The target is a bacterial gamma-butyrobetaine hydroxylase-like N-terminal domain-containing protein.

Target sequence: MTATTPWPTELRLAKDRRTLTVSFEGGESHVLSAEYLRVTSPSAEVQGHSPAERKTVPGKSAVQILAVEPVGNYAVRLSFDDMHSSGIYGWDYLAKLGRERDRIWGEYLAELEAKGLSREPRR

Starting antibody Fv, numbered sequentially along each chain: VH: QLQLQESGPGLVKPSETLTLTCTVSGGSISNSGQRWVWIRQPPGKGLEWIGHIFSSGNAIYNPSLKSRVTVSVDTSKNQFSLKLNSVAATDTALYYCARETFIFDEDDSTIWGQGTLVTVSS VL: QSALTQPASVSGSPGQSITISCTGTSSDILKKSYVSWYQQHPGKAPELMIYKDSKRPSGVSDRFSGSKSGNTASLTISGLQAEDEADYYCSSDPIFRPSVFGGGTKLTVL

The two are predicted to dock like this:
Amino acid sequence: MTATTPWPTELRLAKDRRTLTVSFEGGESHVLSAEYLRVTSPSAEVQGHSPAERKTVPGKSAVQILAVEPVGNYAVRLSFDDMHSSGIYGWDYLAKLGRERDRIWGEYLAELEAKGLSREPRR
Amino acid sequence: QLQLQESGPGLVKPSETLTLTCTVSGGSISNSGQRWVWIRQPPGKGLEWIGHIFSSGNAIYNPSLKSRVTVSVDTSKNQFSLKLNSVAATDTALYYCARETFIFDEDDSTIWGQGTLVTVSS
Amino acid sequence: QSALTQPASVSGSPGQSITISCTGTSSDILKKSYVSWYQQHPGKAPELMIYKDSKRPSGVSDRFSGSKSGNTASLTISGLQAEDEADYYCSSDPIFRPSVFGGGTKLTVL
């Protein structure tokens, strides 16, 4: 299987800072919510150093993206209004998040339910 | 209101290095989602993209100029600069700096400076 | 020579519509990036007329429209007016790769 990730042609942050649209060469495009990006952050804070250490991050339904900054020519760093800024999202990872959005989001929701956690921020 | 102003020498001798600075006012060069651009236009000829730089310091250059060109950002002075080595008469041009927004699709996505003429002559 | 080819000149009469083309000289450059169009009057800096293939910035007349099909982009000016006489440039503006301008087209209004 060829897993070639095309180059991005557009990165568009909505005015309300709650969605990032990532478009790629060839016309592939994904609308990714800030919440989804936050809870799937590739940072060690979320992913840990092994699959068993991965965290289910609750309470992010209202999170906003404050900054989108290039890292070399291969990724962007996203900074969120909850002070999380350690996630570096490669183009291949952003494409994966878009292509597998229903599966990944569904697993997250199931994990929240199983742990008695909520998407809603406290207070 | 964001404004860009080019500055530098109007005359440079062949084989020397051209250095231009673009001063940004009415906004911050450190803002996310923007890139800072150099363009030139030889007299009577078309526009030529030279390169651009993100506030992080990542730069991308015109392949035909890459061996001679450097673009840099100085966030403390709210400026970005162009350095072009080993100039020749063919480098005589109006040099423009510009700001482009690459994250947002809102109005006013591109702002140009007024341009500064650089003549390469012995 | 630019990687984007434009006709050197086009002309039209007031009230007519004209179209300026912009074609990649090799490969599928315009299939891989957005196209912008700039208008430049003598002695002035270029002004953005179209971005992202077909969008107009605020303040740009709806007489200007942009389109793209395959490796060719087009700028159409309807209801041609004397002040439309200018040089027009297309550009390919990828985010993380080099940009390029077309060679420019001189529009004459007769």

Every structure and outcome here is a computed prediction, with nothing measured in a laboratory.

Problem: Should the variant with tyrosine in place of heavy-chain Asp108 bind worse than the starting design?

Solution: No, it is predicted to bind better and becomes the baseline. Neither residue steadily touches the target, and heavy-chain Ile103, Asp105 and Glu106 lose interactions with target Leu13, Arg12 and Lys15 respectively, so the contacts do not explain the gain.

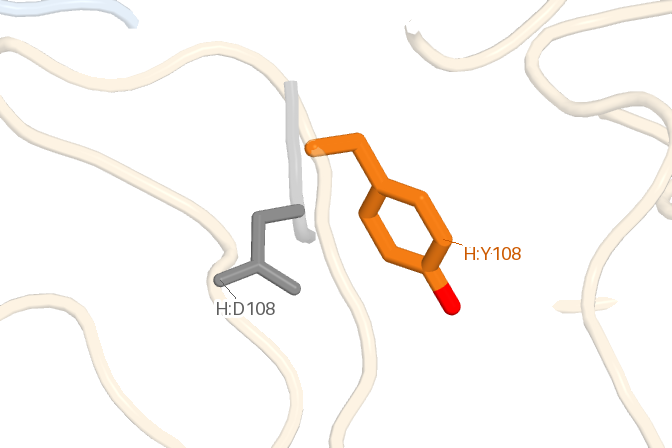
Tyrosine (orange) replaces heavy-chain Asp108 (gray, overlaid on the new pose), with no target residue (otherwise blue) near enough to draw. Dashes in these pictures mark polar contacts in a single prediction; only those that persist from model to model count as bonds in the text.

Problem: Are valine in place of heavy-chain Phe104 and serine in place of heavy-chain Asp105 a help, a hindrance or neither?

Solution: Neither, by prediction, so the baseline stays. Unlike phenylalanine, Val104 meets target Arg12 and forms backbone hydrogen bonds with target Leu11 and Leu13. Ser105 only grazes target Lys15, where aspartate rested, so the changes may cancel.

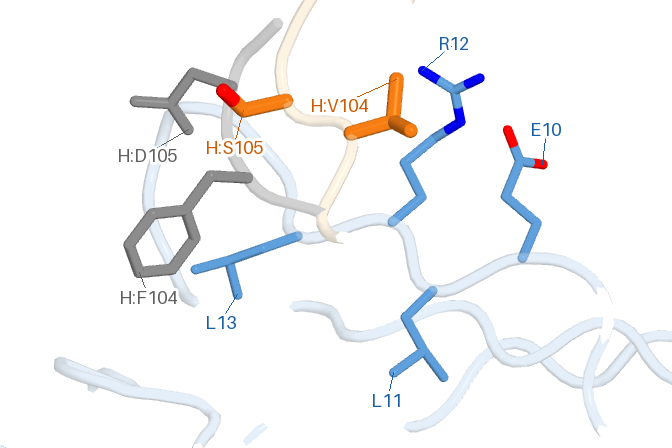
Heavy-chain Val104 and Ser105 by target Glu10 through Leu13, with the old binder overlaid.

Problem: Do aspartate in place of heavy-chain Ile103 and leucine in place of light-chain Ile95 damage binding?

Solution: They do; predicted binding suffers greatly, and both are dropped. Ile103 lay against target Leu11, Arg12, Leu13 and Val68, and Ile95 against target Thr9 and Glu10. No reliable pose emerges. A charge in Ile103's largely hydrophobic site is the likelier cause, though it is not tested alone.

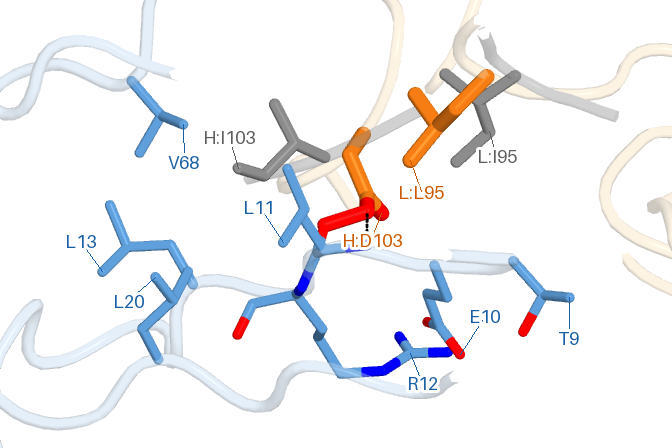
The heavy-chain Asp103 and light-chain Leu95 substitutions, with target Thr9 through Leu13 and Val68.

Problem: Is binding worse or better with tyrosine in place of heavy-chain Glu100 and leucine in place of heavy-chain Phe102?

Solution: Better, as modelled, and both enter the baseline. Position 100 has no steady contact either way, while Leu102 keeps target Pro70 but leaves target Leu11. Heavy-chain Phe104 gains a backbone hydrogen bond to target Leu13, and heavy-chain Glu106 a salt bridge to target Lys15, suggesting that their loop, CDR-H3, settles differently.

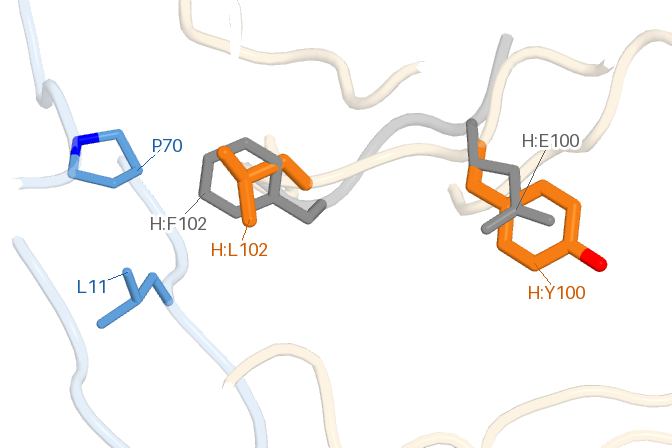
The heavy-chain Tyr100 and Leu102 substitutions, with target Leu11 and Pro70.

Problem: With glutamine in place of heavy-chain Asp105 and leucine in place of light-chain Ile95, how well does the antibody bind?

Solution: Better than before, the prediction says, and both are kept. Glancing contacts become firmer, Gln105 against target Leu13 and Leu95 against target Thr9. This may outweigh losing the salt bridge to target Lys15, though neither substitution can take sole credit.

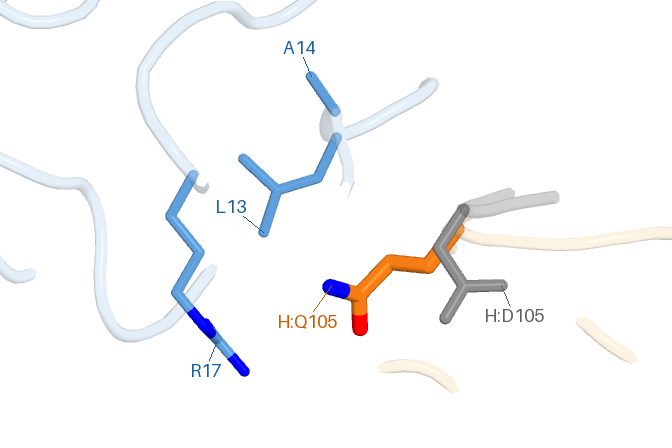
Glutamine replacing heavy-chain Asp105, with target Leu13, Ala14 and Arg17.

Problem: Should valine in place of heavy-chain Ile103, with isoleucine in place of light-chain Tyr34, weaken binding?

Solution: No, predicted binding is about the same, and the baseline stands. Val103 retains target Val68 but loses target Leu11. Ile34 retains target Thr9 but loses tyrosine's contact and hydrogen bond with target Glu10. These interactions appear dispensable.

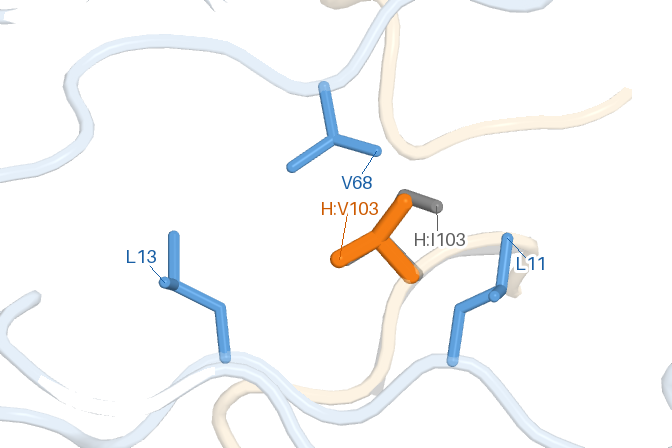
Valine replacing heavy-chain Ile103, with target Leu11, Leu13 and Val68.

Problem: What is the verdict on glutamate in place of heavy-chain Leu102 with arginine in place of light-chain Tyr34?

Solution: A large predicted hindrance, so neither is kept. Leu102 covered target Pro70, and Tyr34 met target Thr9 and Glu10. The variant cannot be placed confidently. A carboxylate may suit proline's nonpolar ring poorly, but arginine could also contribute.

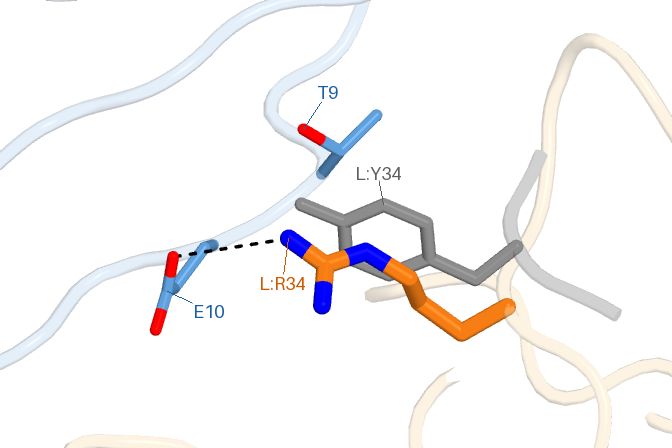
Arginine replacing light-chain Tyr34, with target Thr9 and Glu10.

Problem: Does threonine in place of light-chain Leu95 damage binding?

Solution: It does; computed binding falls sharply, and leucine stays. Leucine rested against target Thr9, whereas this variant has no dependable pose. A hydroxyl may be unwelcome at this CDR-L3 position, where nonpolar isoleucine also served.

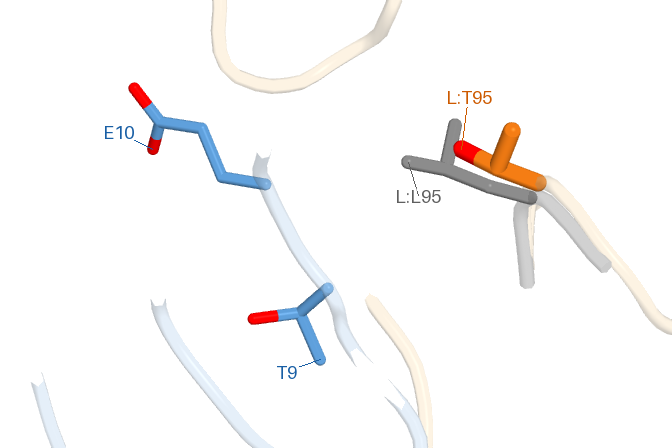
Light-chain Thr95 overlaid on the earlier pose, by target Thr9 and Glu10.

Problem: Is binding worse or better with isoleucine in place of heavy-chain Ser56?

Solution: Far worse, by prediction, so serine remains. It only brushed target Glu69 and Pro70 from CDR-H2. A bulky, branched hydrophobic side chain might crowd this edge or distort the loop, but there is no trustworthy pose to check.

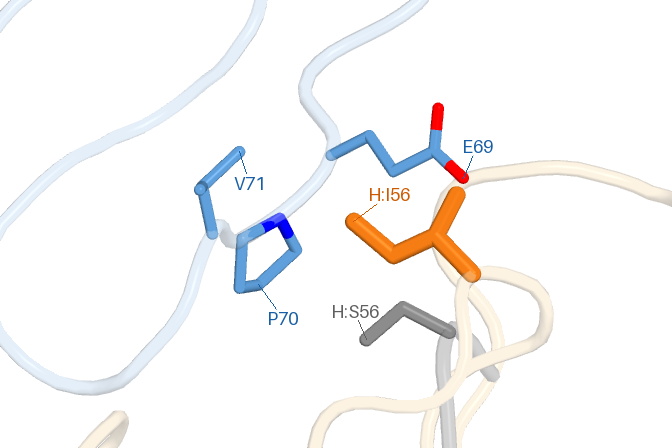
Isoleucine replacing heavy-chain Ser56, with target Glu69, Pro70 and Val71.

Problem: How well does the antibody bind with glutamate in place of heavy-chain Phe104 and tryptophan in place of heavy-chain Gln105?

Solution: About as well as before, as modelled, and neither is adopted. Glu104 keeps the backbone hydrogen bonds to target Leu11 and Leu13 but brings like charge near target Glu10. Trp105 keeps target Leu13 and reaches target Arg17, perhaps offsetting that repulsion.

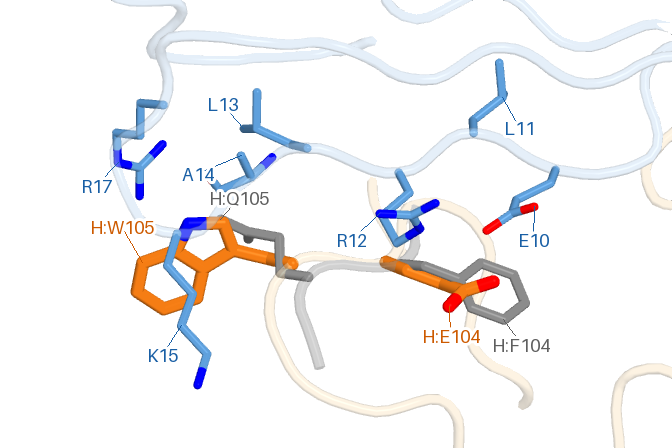
The heavy-chain Glu104 and Trp105 substitutions, with target Glu10 through Lys15 and Arg17.

Problem: Should the variant with proline in place of heavy-chain Phe104 bind worse than the baseline?

Solution: No, it is expected to bind about equally, leaving the baseline unchanged. Proline, lacking an amide hydrogen, loses the backbone bond to target Leu11 but keeps that to Leu13. Possibly compensating, heavy-chain Gln105 bonds to target Ala14's backbone, and heavy-chain Glu106 pairs again with target Lys15.

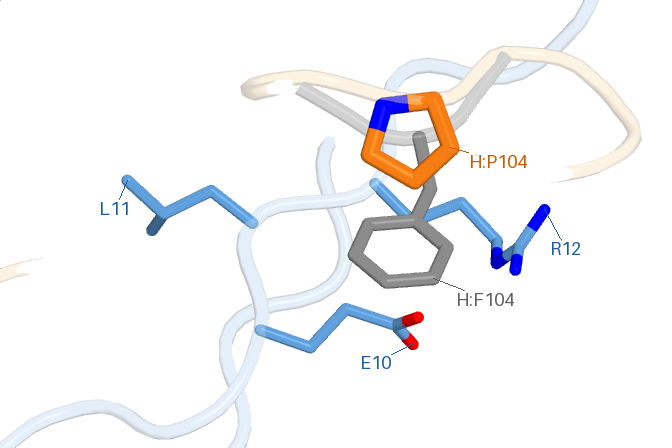
Proline replacing heavy-chain Phe104, with target Glu10, Leu11 and Arg12.

Problem: Do arginine in place of heavy-chain Phe54 and tyrosine in place of light-chain Arg97 help, hinder or neither?

Solution: They greatly hinder predicted binding and are discarded. Phe54 lay on target Pro70, while Arg97 leaned on target Trp7 and formed a salt bridge with target Glu25. With no credible pose, either substitution could be responsible.

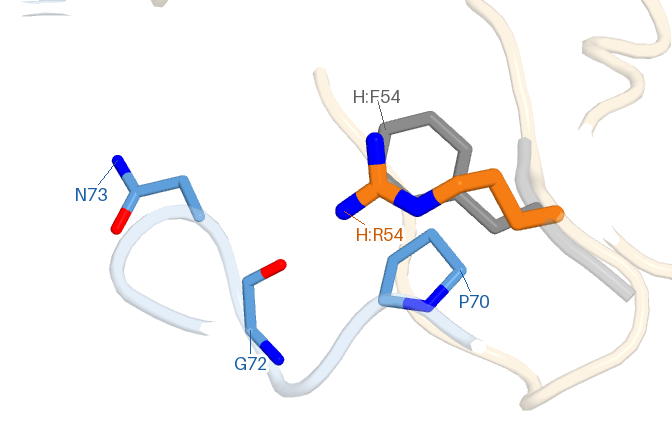
Heavy-chain Arg54 overlaid on the earlier pose, by target Pro70, Gly72 and Asn73.

Problem: Does tryptophan in place of light-chain Arg97 damage binding?

Solution: It does, severely in the prediction, and arginine stays. The pose is uncertain, but a neutral ring cannot reproduce the salt bridge to target Glu25. Tyrosine cannot either, suggesting that positive charge matters here.

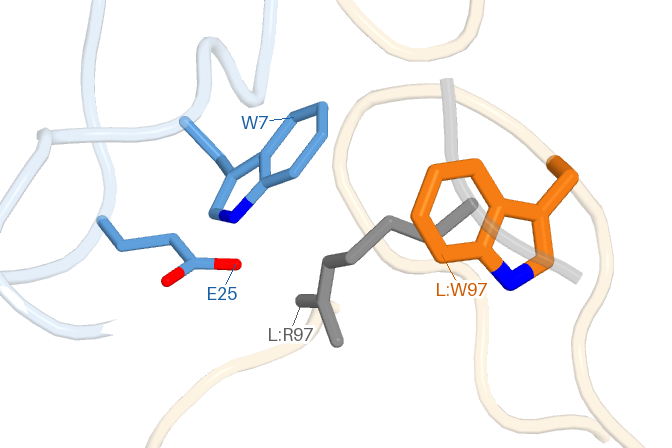
Light-chain Trp97 overlaid on the earlier pose, by target Trp7 and Glu25.

Problem: Is binding worse or better with valine alone in place of heavy-chain Phe104?

Solution: Better, as computed, and valine joins the baseline. Both residues touch target Glu10 and Arg12 and bond to the backbone of target Leu11 and Leu13, so contacts leave the gain unexplained. Valine may favor a strand-like backbone, a benefit perhaps masked earlier by heavy-chain Ser105 or the different baseline.

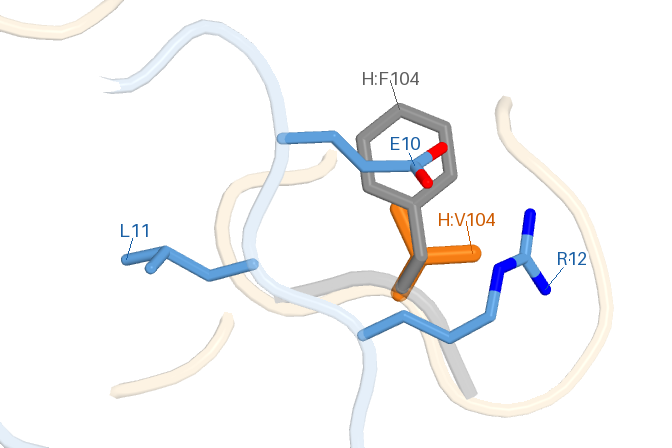
Valine replacing heavy-chain Phe104, with target Glu10, Leu11 and Arg12.

Problem: With valine in place of both light-chain Tyr34 and Leu95, how well does the antibody bind?

Solution: About as well as before, by prediction, so the baseline holds. Val34 maintains contact with target Thr9, while Val95 now just skims it. Valine resembles threonine in shape, hinting that polarity was the trouble with light-chain Thr95.

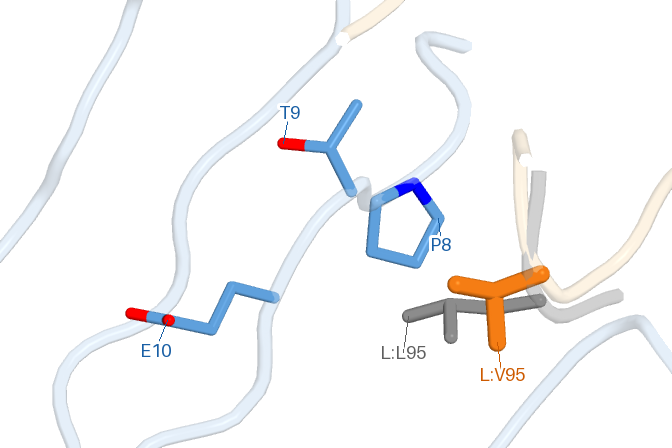
Valine replacing light-chain Leu95, with target Pro8, Thr9 and Glu10.

Problem: Should aspartate in place of heavy-chain Ser56 weaken binding?

Solution: No, predicted binding is about the same, and serine is retained. Aspartate stays peripheral too, lightly touching target Pro70, Val71 and Gly72. Compared with isoleucine, small polar residues seem to suit this edge.

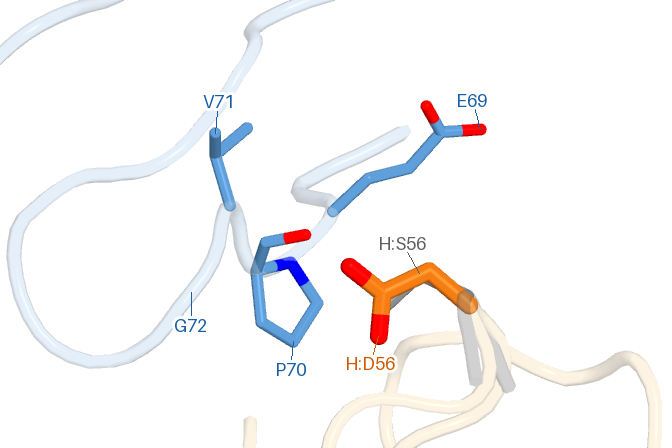
Aspartate replacing heavy-chain Ser56, with target Glu69 through Gly72.

The best design overall, predicted to bind far better than the start, carries heavy-chain Tyr100, Leu102, Val104, Gln105 and Tyr108 with light-chain Leu95: VH: QLQLQESGPGLVKPSETLTLTCTVSGGSISNSGQRWVWIRQPPGKGLEWIGHIFSSGNAIYNPSLKSRVTVSVDTSKNQFSLKLNSVAATDTALYYCARYTLIVQEDYSTIWGQGTLVTVSS VL: QSALTQPASVSGSPGQSITISCTGTSSDILKKSYVSWYQQHPGKAPELMIYKDSKRPSGVSDRFSGSKSGNTASLTISGLQAEDEADYYCSSDPLFRPSVFGGGTKLTVL

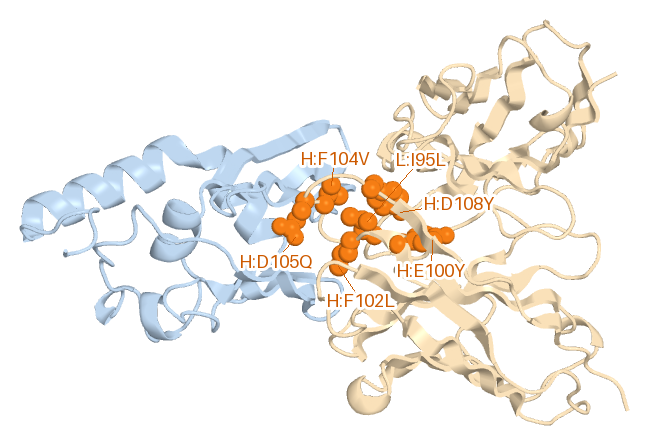
The final complex, with the target pale blue, the binder pale orange and substituted side chains as orange spheres.

The predictions favor a binder that pairs its backbone with target Leu11 and Leu13 through heavy-chain position 104, where valine does best among several tolerated residues. They favor hydrophobic heavy-chain residues nearby: Ile103 against target Leu11 and Val68, and Phe54 and Leu102 against target Pro70. Neutral residues at heavy-chain positions 100, 105 and 108 accompany gains, though only Tyr108 is tested alone.

On the light chain, they favor an aliphatic residue at 95 and arginine at 97, facing target Glu25. Light-chain Phe96, never varied, nestles among target Trp7, Pro8, Leu11, Pro70, Asn73 and Trp91. The predictions discourage light-chain Thr95, aromatics at light-chain 97, heavy-chain Ile56 and, judging only from paired substitutions, charges at heavy-chain 54, 102 and 103.